Designing a nanobody against an ASCH domain protein

A tryptophan on a helix, surrounded by arginines and lysines, is the most distinctive residue of this site on an ASCH domain-containing protein from Thermoplasmata. All structures and binding outcomes here are computational predictions, not experimental measurements.

The target sequence is: MRERSVPVNFTVESLEKPLGERRVKATIRSRGYIRKHGLKPGEKIEVKYRRKRVGFAVIIKVRRMSYDDLYNPEVFQKAGFTSADELIKVVKGFFSWQWRRIKAGKQKMYFIEFRWI

The starting nanobody, numbered sequentially rather than by an antibody scheme, is: DVQLVESGGGSVQAGGSLRLSCAASGKTFSIEVMGWFRQAPGKEREGVAAGWTRDGDTYYADSVKGRFTVSLDNAENTVYLQMNSLKPEDTALYYCAAIDENRGPDNYGGQADYWGQGTQVTVSS

Computed backbone of the complex, before any changes:
């Protein structure tokens, strides 16, 4: 039924409409987040916007990504943004201490792709 | 869980120095980064300085580089912020924060896993 779904919460205001329209197909998170929730392909997630349920999805891919991947249209569009600059502003805000390490390639981010169900 | 307790805030004249301390207690063995944020009235919270527990790397905001020094005592799970050459614009509520290698922020803001209650630093001209 609804057991064993991991809640995945989105807070960025510009994502409210894309989330409701099921246009968001990915999220960018830390390695710690992946480890905390044991996220892997096949896992069911409960997608939330500011702690309100939007729907459910299944993870289809989890991969490491670099700073340069933020400029890939496949990345920023699946994350729900219209440009790399929009995505970068959000990611920099989440990883403020780590940003220099991410730009230098010393620290990776993780791209979690999912399909709505 | 991890608790963070700050100390060392206070008032000082411009050009003065203060040292902030933050002790972590609880399940601290997987803390990856410890450091400091600050928030002045009417401004967004900003990252000030941080230290990585395993490789000794550090972060400093441009506005404090050369004046502030972050240091870690891994044996006591304590992070320090030595603040020298203080300016009135350094006046803010300073928060200790930490990132756990096996966790990750679930909510908006997403900058750190654990937060202290904050300690006030006031720099008068």
């Amino acid at each position: 039924m609804r057991e064993r779904s991991v809640p995945v919460n989105f807070t960025v205001e510009s994502l409210e409409k894309p989330l409701g329209e099921r246009r968001v197909k990915a999220t960018i998170r830390s390695r710690g987040y992946i480890r905390k929730h044991g996220l892997k392909p096949g896992e069911k997630i409960e997608v939330k916007y500011r702690r309100k349920r939007v729907g459910f999805a299944v993870i289809i891919k989890v991969r490491r990504m670099s700073y340069d991947d933020l400029y890939n249209p496949e990345v920023f569009q699946k994350a729900g943004f219209t440009s790399a600059d929009e995505l970068i502003k959000v990611v920099k805000g989440f990883f403020s201490w780590q940003w220099r390490r991410i730009k230098a390639g010393k620290q990776k981010m993780y791209f979690i792709e999912f399909r709505w169900i | 869980d991890v608790q963070l307790v700050e100390s060392g805030g206070g008032s000082v004249q411009a050009g003065g120095s203060l040292r902030l301390s933050c002790a972590a207690s609880g399940k601290t063995f997987s803390i990856e980064v410890m450091g400091w944020f600050r928030q002045a009235p009417g401004k967004e919270r900003e990252g000030v300085a941080a230290g990585w527990t395993r490789d000794g790397d550090t972060y400093y905001a441009d506005s404090v580089k050369g004046r502030f020094t972050v240091s870690l005592d891994n044996a006591e799970n304590t992070v320090y912020l030595q603040m020298n050459s203080l300016k009135p614009e350094d006046t803010a509520l300073y928060y200790c924060a930490a990132i756990d290698e096996n966790r990750g922020p679930d909510n908006y803001g997403g900058q750190a896993d654990y937060w202290g209650q904050g300690t006030q630093v006031t720099v008068s001209s």

The tryptophan is target W97, and the binder surrounds it with V33 of CDR1, framework residue F37, A50, W52 and Y59 of CDR2, and A97 and I99 of CDR3. Nearby, binder D55 and D57 pair with target arginines. Each variant is compared with the baseline, the best design so far, which at first is the starting nanobody.

What happens when CDR3 takes the mutations A97M, P105F and G109L together? The modelled interaction gets much weaker. In the baseline, binder A97 rests against target W97, while P105 grazes target R29 and Y33, and G109 grazes target T11. All three replacements are larger, so crowding is plausible, but the variant cannot be placed reliably on the target and no single mutation can be blamed.

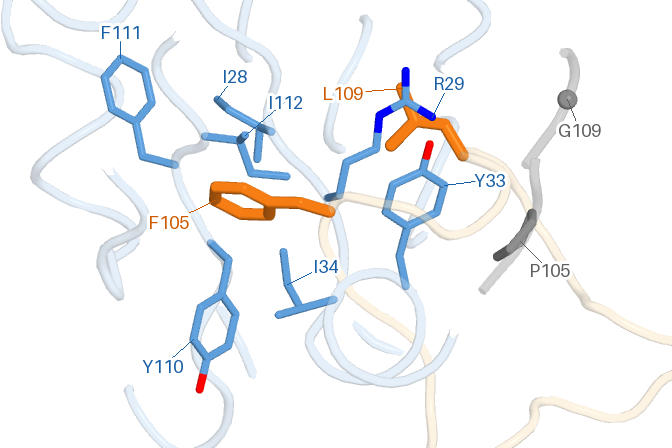
P105F and G109L overlaid on the earlier design's pose near target R29, Y33 and I34, with old side chains gray, new ones orange and target residues blue. The close-ups each come from a single predicted structure, whose polar contacts are dashed; the text goes by what most predictions agree on, which may be fewer bonds.

How does T58I in CDR2 fare alongside A97G and N102Y in CDR3? This set is predicted to impair binding severely. Binder T58 bonds to target R100 through its backbone, which isoleucine could in principle also do. Glycine, however, removes the methyl group that meets target W97, and tyrosine replaces the small amide that hydrogen-bonds to target R35. Either loss might matter, though the variant has no dependable pose to confirm it.

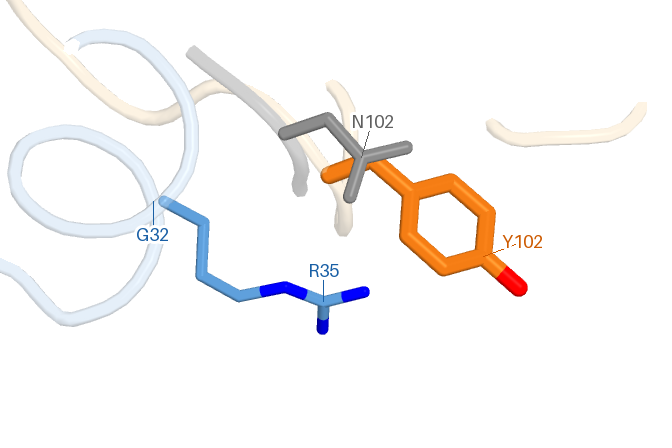
N102Y with target G32 and R35.

What does D55F in CDR2 do by itself? It is predicted to destabilize the complex greatly. Binder D55 forms a salt bridge with target R101, and phenylalanine has no charge to offer in its place. The new contacts are uncertain, but the result suggests that an aromatic ring is a poor substitute for an acid beside this arginine.

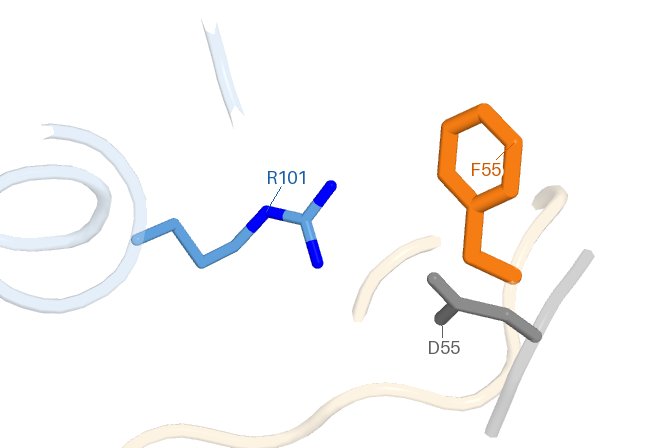
D55F with target R101.

What about Y59R, also in CDR2? The modelled interaction becomes far weaker. Binder Y59 lays its ring against target W97. Arginine gives up that ring and brings positive charge toward target R100, R101 and K106. Lost packing and repulsion are both reasonable inferences, although the model settles on no trustworthy arrangement.

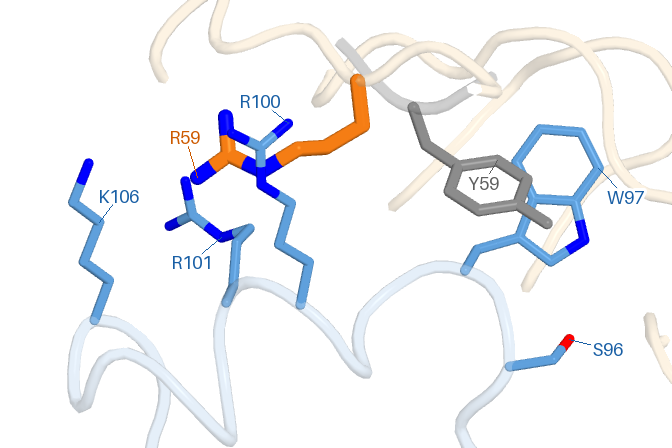
Y59R with target W97, R100, R101 and K106.

How does the complex respond to N107D in CDR3? The mutation is predicted to improve binding. Binder N107 only brushes target N9 and T11, whereas aspartate hydrogen-bonds to N9 and forms a salt bridge with target R51. Its neighbors engage too: the backbone of binder D106 bonds to target R29, and binder Y108 meets target V12 and V90. Adding negative charge with almost no change in shape appears to seat the loop better on this basic surface. N107D joins the baseline.

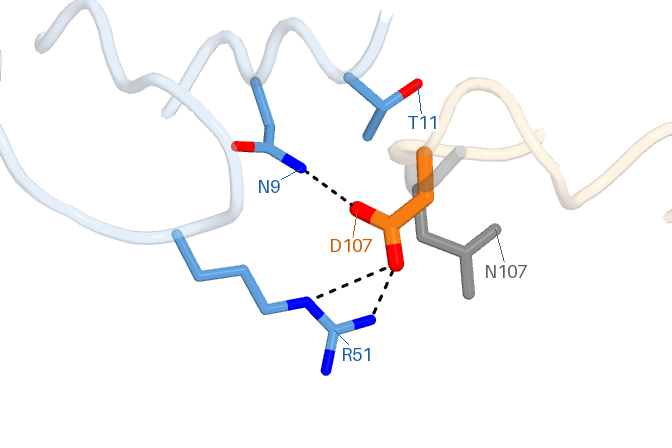
N107D with target N9, T11 and R51.

What follows from combining W52Y and T53R in CDR2 with N102T in CDR3? Predicted binding is badly impaired. Binder W52 lies against target W97, Q98 and R101, a span that tyrosine may cover less well. Binder T53 has no steady partner, but arginine there adds positive charge near a basic patch, and threonine at 102 may be too short to keep the bond to target R35. With no reliable pose, these possibilities remain unresolved.

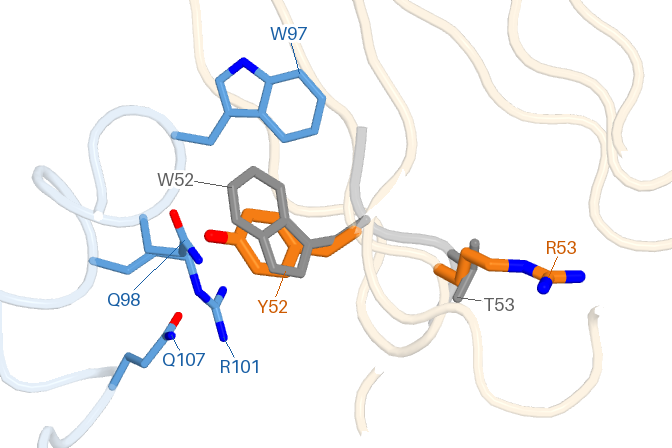
W52Y and T53R with target W97, Q98, R101 and Q107.

What is the effect of A97Y alone in CDR3? It is expected to destabilize the complex severely. The binder's small alanine sits directly against target W97, and tyrosine probably takes up room that the tryptophan needs, though its placement is uncertain. The earlier variants with methionine or glycine here are consistent with a preference for alanine, but both carry other mutations.

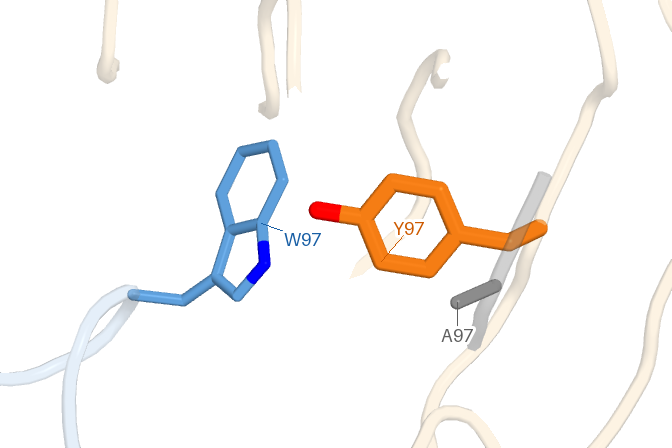
Binder mutation A97Y with target W97.

How do R103V, Y108E and G110A act together in CDR3? The modelled interaction gets stronger. Binder Y108 touches target V12 and V90 and bonds through its backbone to T11. Glutamate keeps that bond, adds one to the backbone of T11, pairs backbone to backbone with target N9, and lies against target F10 and F94. Binder D106 and D107 also gain contacts around target P7 and N9.

Meanwhile, binder V103 lacks the backbone bond that arginine made to target Y33, and A110, like the glycine before it, only skims target F94. The gain may come from the closer fit around position 108, or from shedding a positive charge near target K36, but no mutation is tested alone. All three enter the baseline.

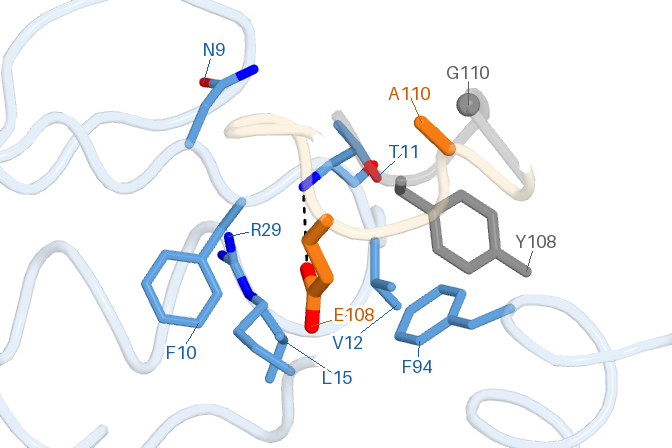
Y108E and G110A with target N9, F10, T11 and F94.

What happens when CDR3 position 108 changes again, through E108P? Proline is predicted to stabilize the complex. It gives up glutamate's hydrogen bonds to target N9 and T11 and nestles against target R29 and F94. Binder D106 and D107 lose their bonds to N9 as well, but D107 now bonds to T11, and binder Q111 reaches target G93 and the backbone of S96. Proline restricts the backbone and may hold the loop in a shape that fits well enough to outweigh the lost bonds. E108P is carried forward.

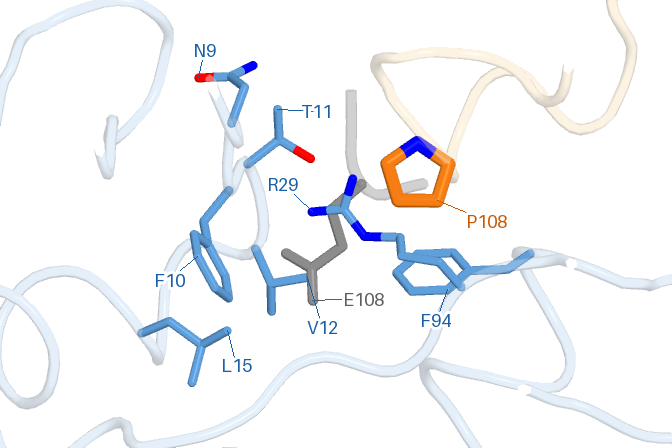
E108P with target N9, T11, R29 and F94.

Where do E101D, V103W and D107Y, all in CDR3, take the design? They are predicted to impair binding greatly. Binder position 101 remains at the fringe of target G32 and R35. In the current baseline V103 has the backbone bond to target Y33, which is absent with tryptophan, and Y107 leans on target N9 and T11 in place of aspartate's hydrogen bond. Binder D106 also loses its bonds to target R29 and H37, suggesting that the combination disturbs the loop more widely.

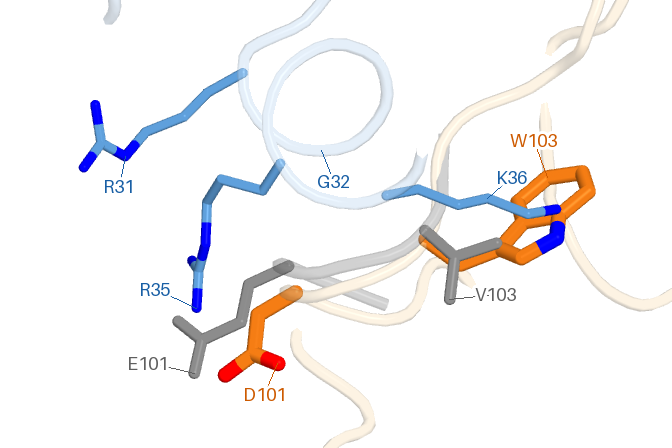
V103W and E101D with target R31, G32, R35 and K36.

What does V103D do alone in CDR3? The modelled interaction gets weaker. The new aspartate forms a salt bridge with target K36, but the backbone bond to target Y33 disappears, as do the bonds from binder D107 to target T11 and from binder Q111 to the backbone of target S96. Reaching the lysine may pull the loop out of position, so even an attractive charge pair can cost more than it returns.

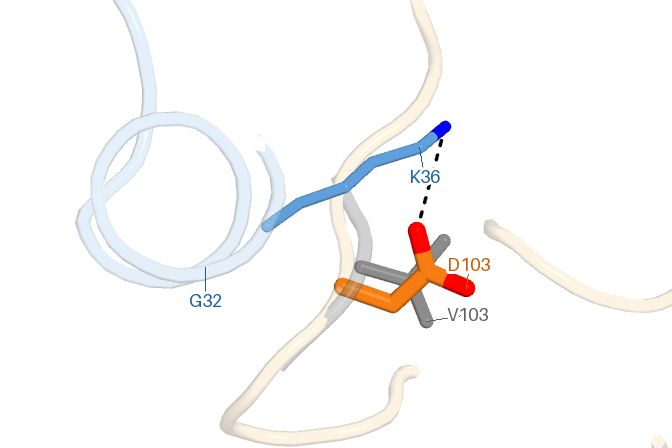
V103D with target G32 and K36.

How does D106P in CDR3 compare with the baseline? It is predicted to destabilize the complex sharply. Binder D106 forms a salt bridge with target K36, a hydrogen bond to H37 and a backbone bond to R29. Proline, with neither charge nor a backbone NH, makes only glancing contact with target R29 and Y33. Binder G104, D107 and Q111 lose contacts too, which suggests that the aspartate anchors the surrounding loop.

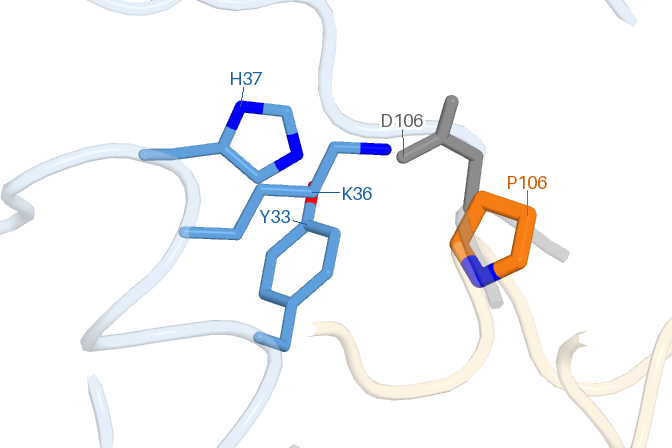
D106P with target Y33, K36 and H37.

What comes of A98P, near the base of CDR3? The computed interaction is much weaker. Binder A98 hardly contacts target W97, and the variant has no credible pose, so contacts do not explain the result. Proline may distort the backbone between binder A97 and I99, which both meet the tryptophan.

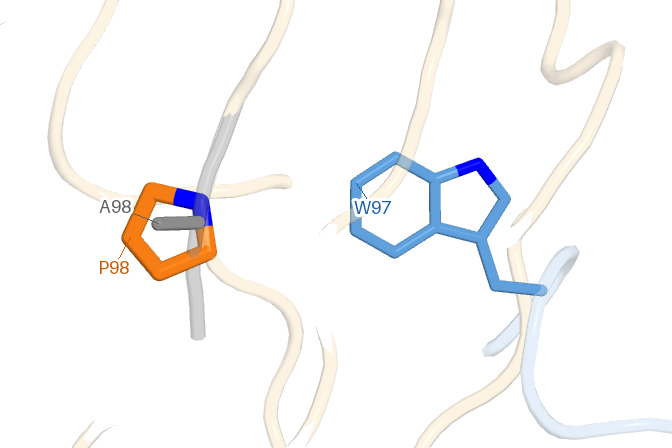
A98P overlaid on the earlier design's pose, with target W97.

And what of A98D at the same position? It too is predicted to impair binding severely, again with no dependable pose to explain why. Aspartate lacks proline's backbone restriction, so that cannot account for both outcomes. A reading that fits both is that the base of the loop needs a small, neutral residue with an ordinary backbone to keep its shape.

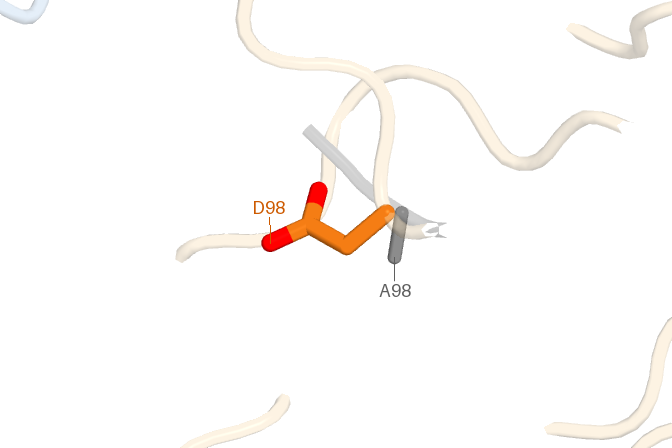
A98D, with no target residue close enough to be drawn.

What does D106S do in CDR3? The modelled interaction weakens greatly. Serine still touches target K36, but the salt bridge and the bonds to target R29 and H37 are gone. Binder G104, D107 and Q111 lose the same contacts as with proline, and a new contact between binder P108 and target N9 does not compensate. Since two such different replacements fare alike, the missing carboxylate is the likely cause.

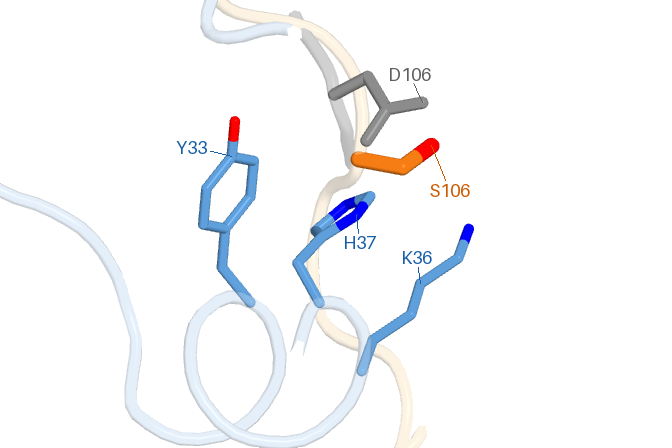
D106S with target Y33, K36 and H37.

The best design carries R103V, N107D, Y108P and G110A, all in CDR3, and is predicted to bind far better than the starting nanobody, with a confidently modelled interface. Its sequence is: DVQLVESGGGSVQAGGSLRLSCAASGKTFSIEVMGWFRQAPGKEREGVAAGWTRDGDTYYADSVKGRFTVSLDNAENTVYLQMNSLKPEDTALYYCAAIDENVGPDDPGAQADYWGQGTQVTVSS

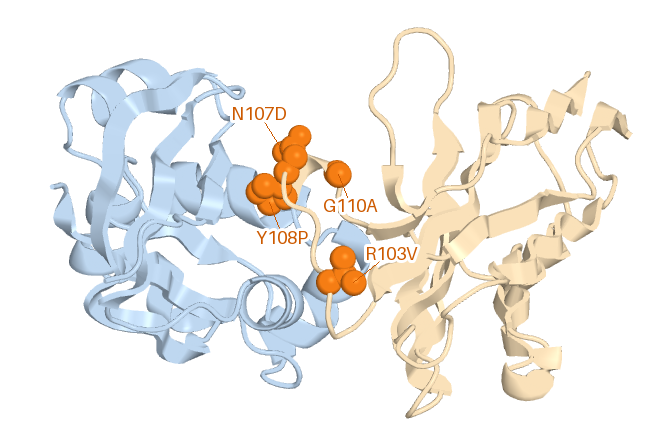
The whole final complex, with the target pale blue, the binder pale orange and the side chains that differ from the start as orange spheres.

The predictions favor a binder that encloses target W97 in a nonpolar pocket, with aromatic residues at binder positions 37, 52 and 59, aliphatic ones at 33 and 99, and alanines at 50 and 97, supported by alanine at 98. Around that pocket they favor precisely placed acids: binder D55 and D57 facing target R100, R101 and K106, D106 facing target K36 and H37, and D107 beside target T11. The rest of CDR3 does best with compact residues, including N102 bonding to target R35, V103 pairing its backbone with target Y33, and P108 against target R29 and F94.

They disfavor bulk at binder position 97, proline or aspartate at 98, arginine at 59, and loss of the acid at 55 or 106. Neither acids nor prolines help everywhere: aspartate improves predicted binding at 107 but impairs it at 103, and proline suits 108 but not 106. On this target, a new contact is best judged together with what it costs the rest of the loop.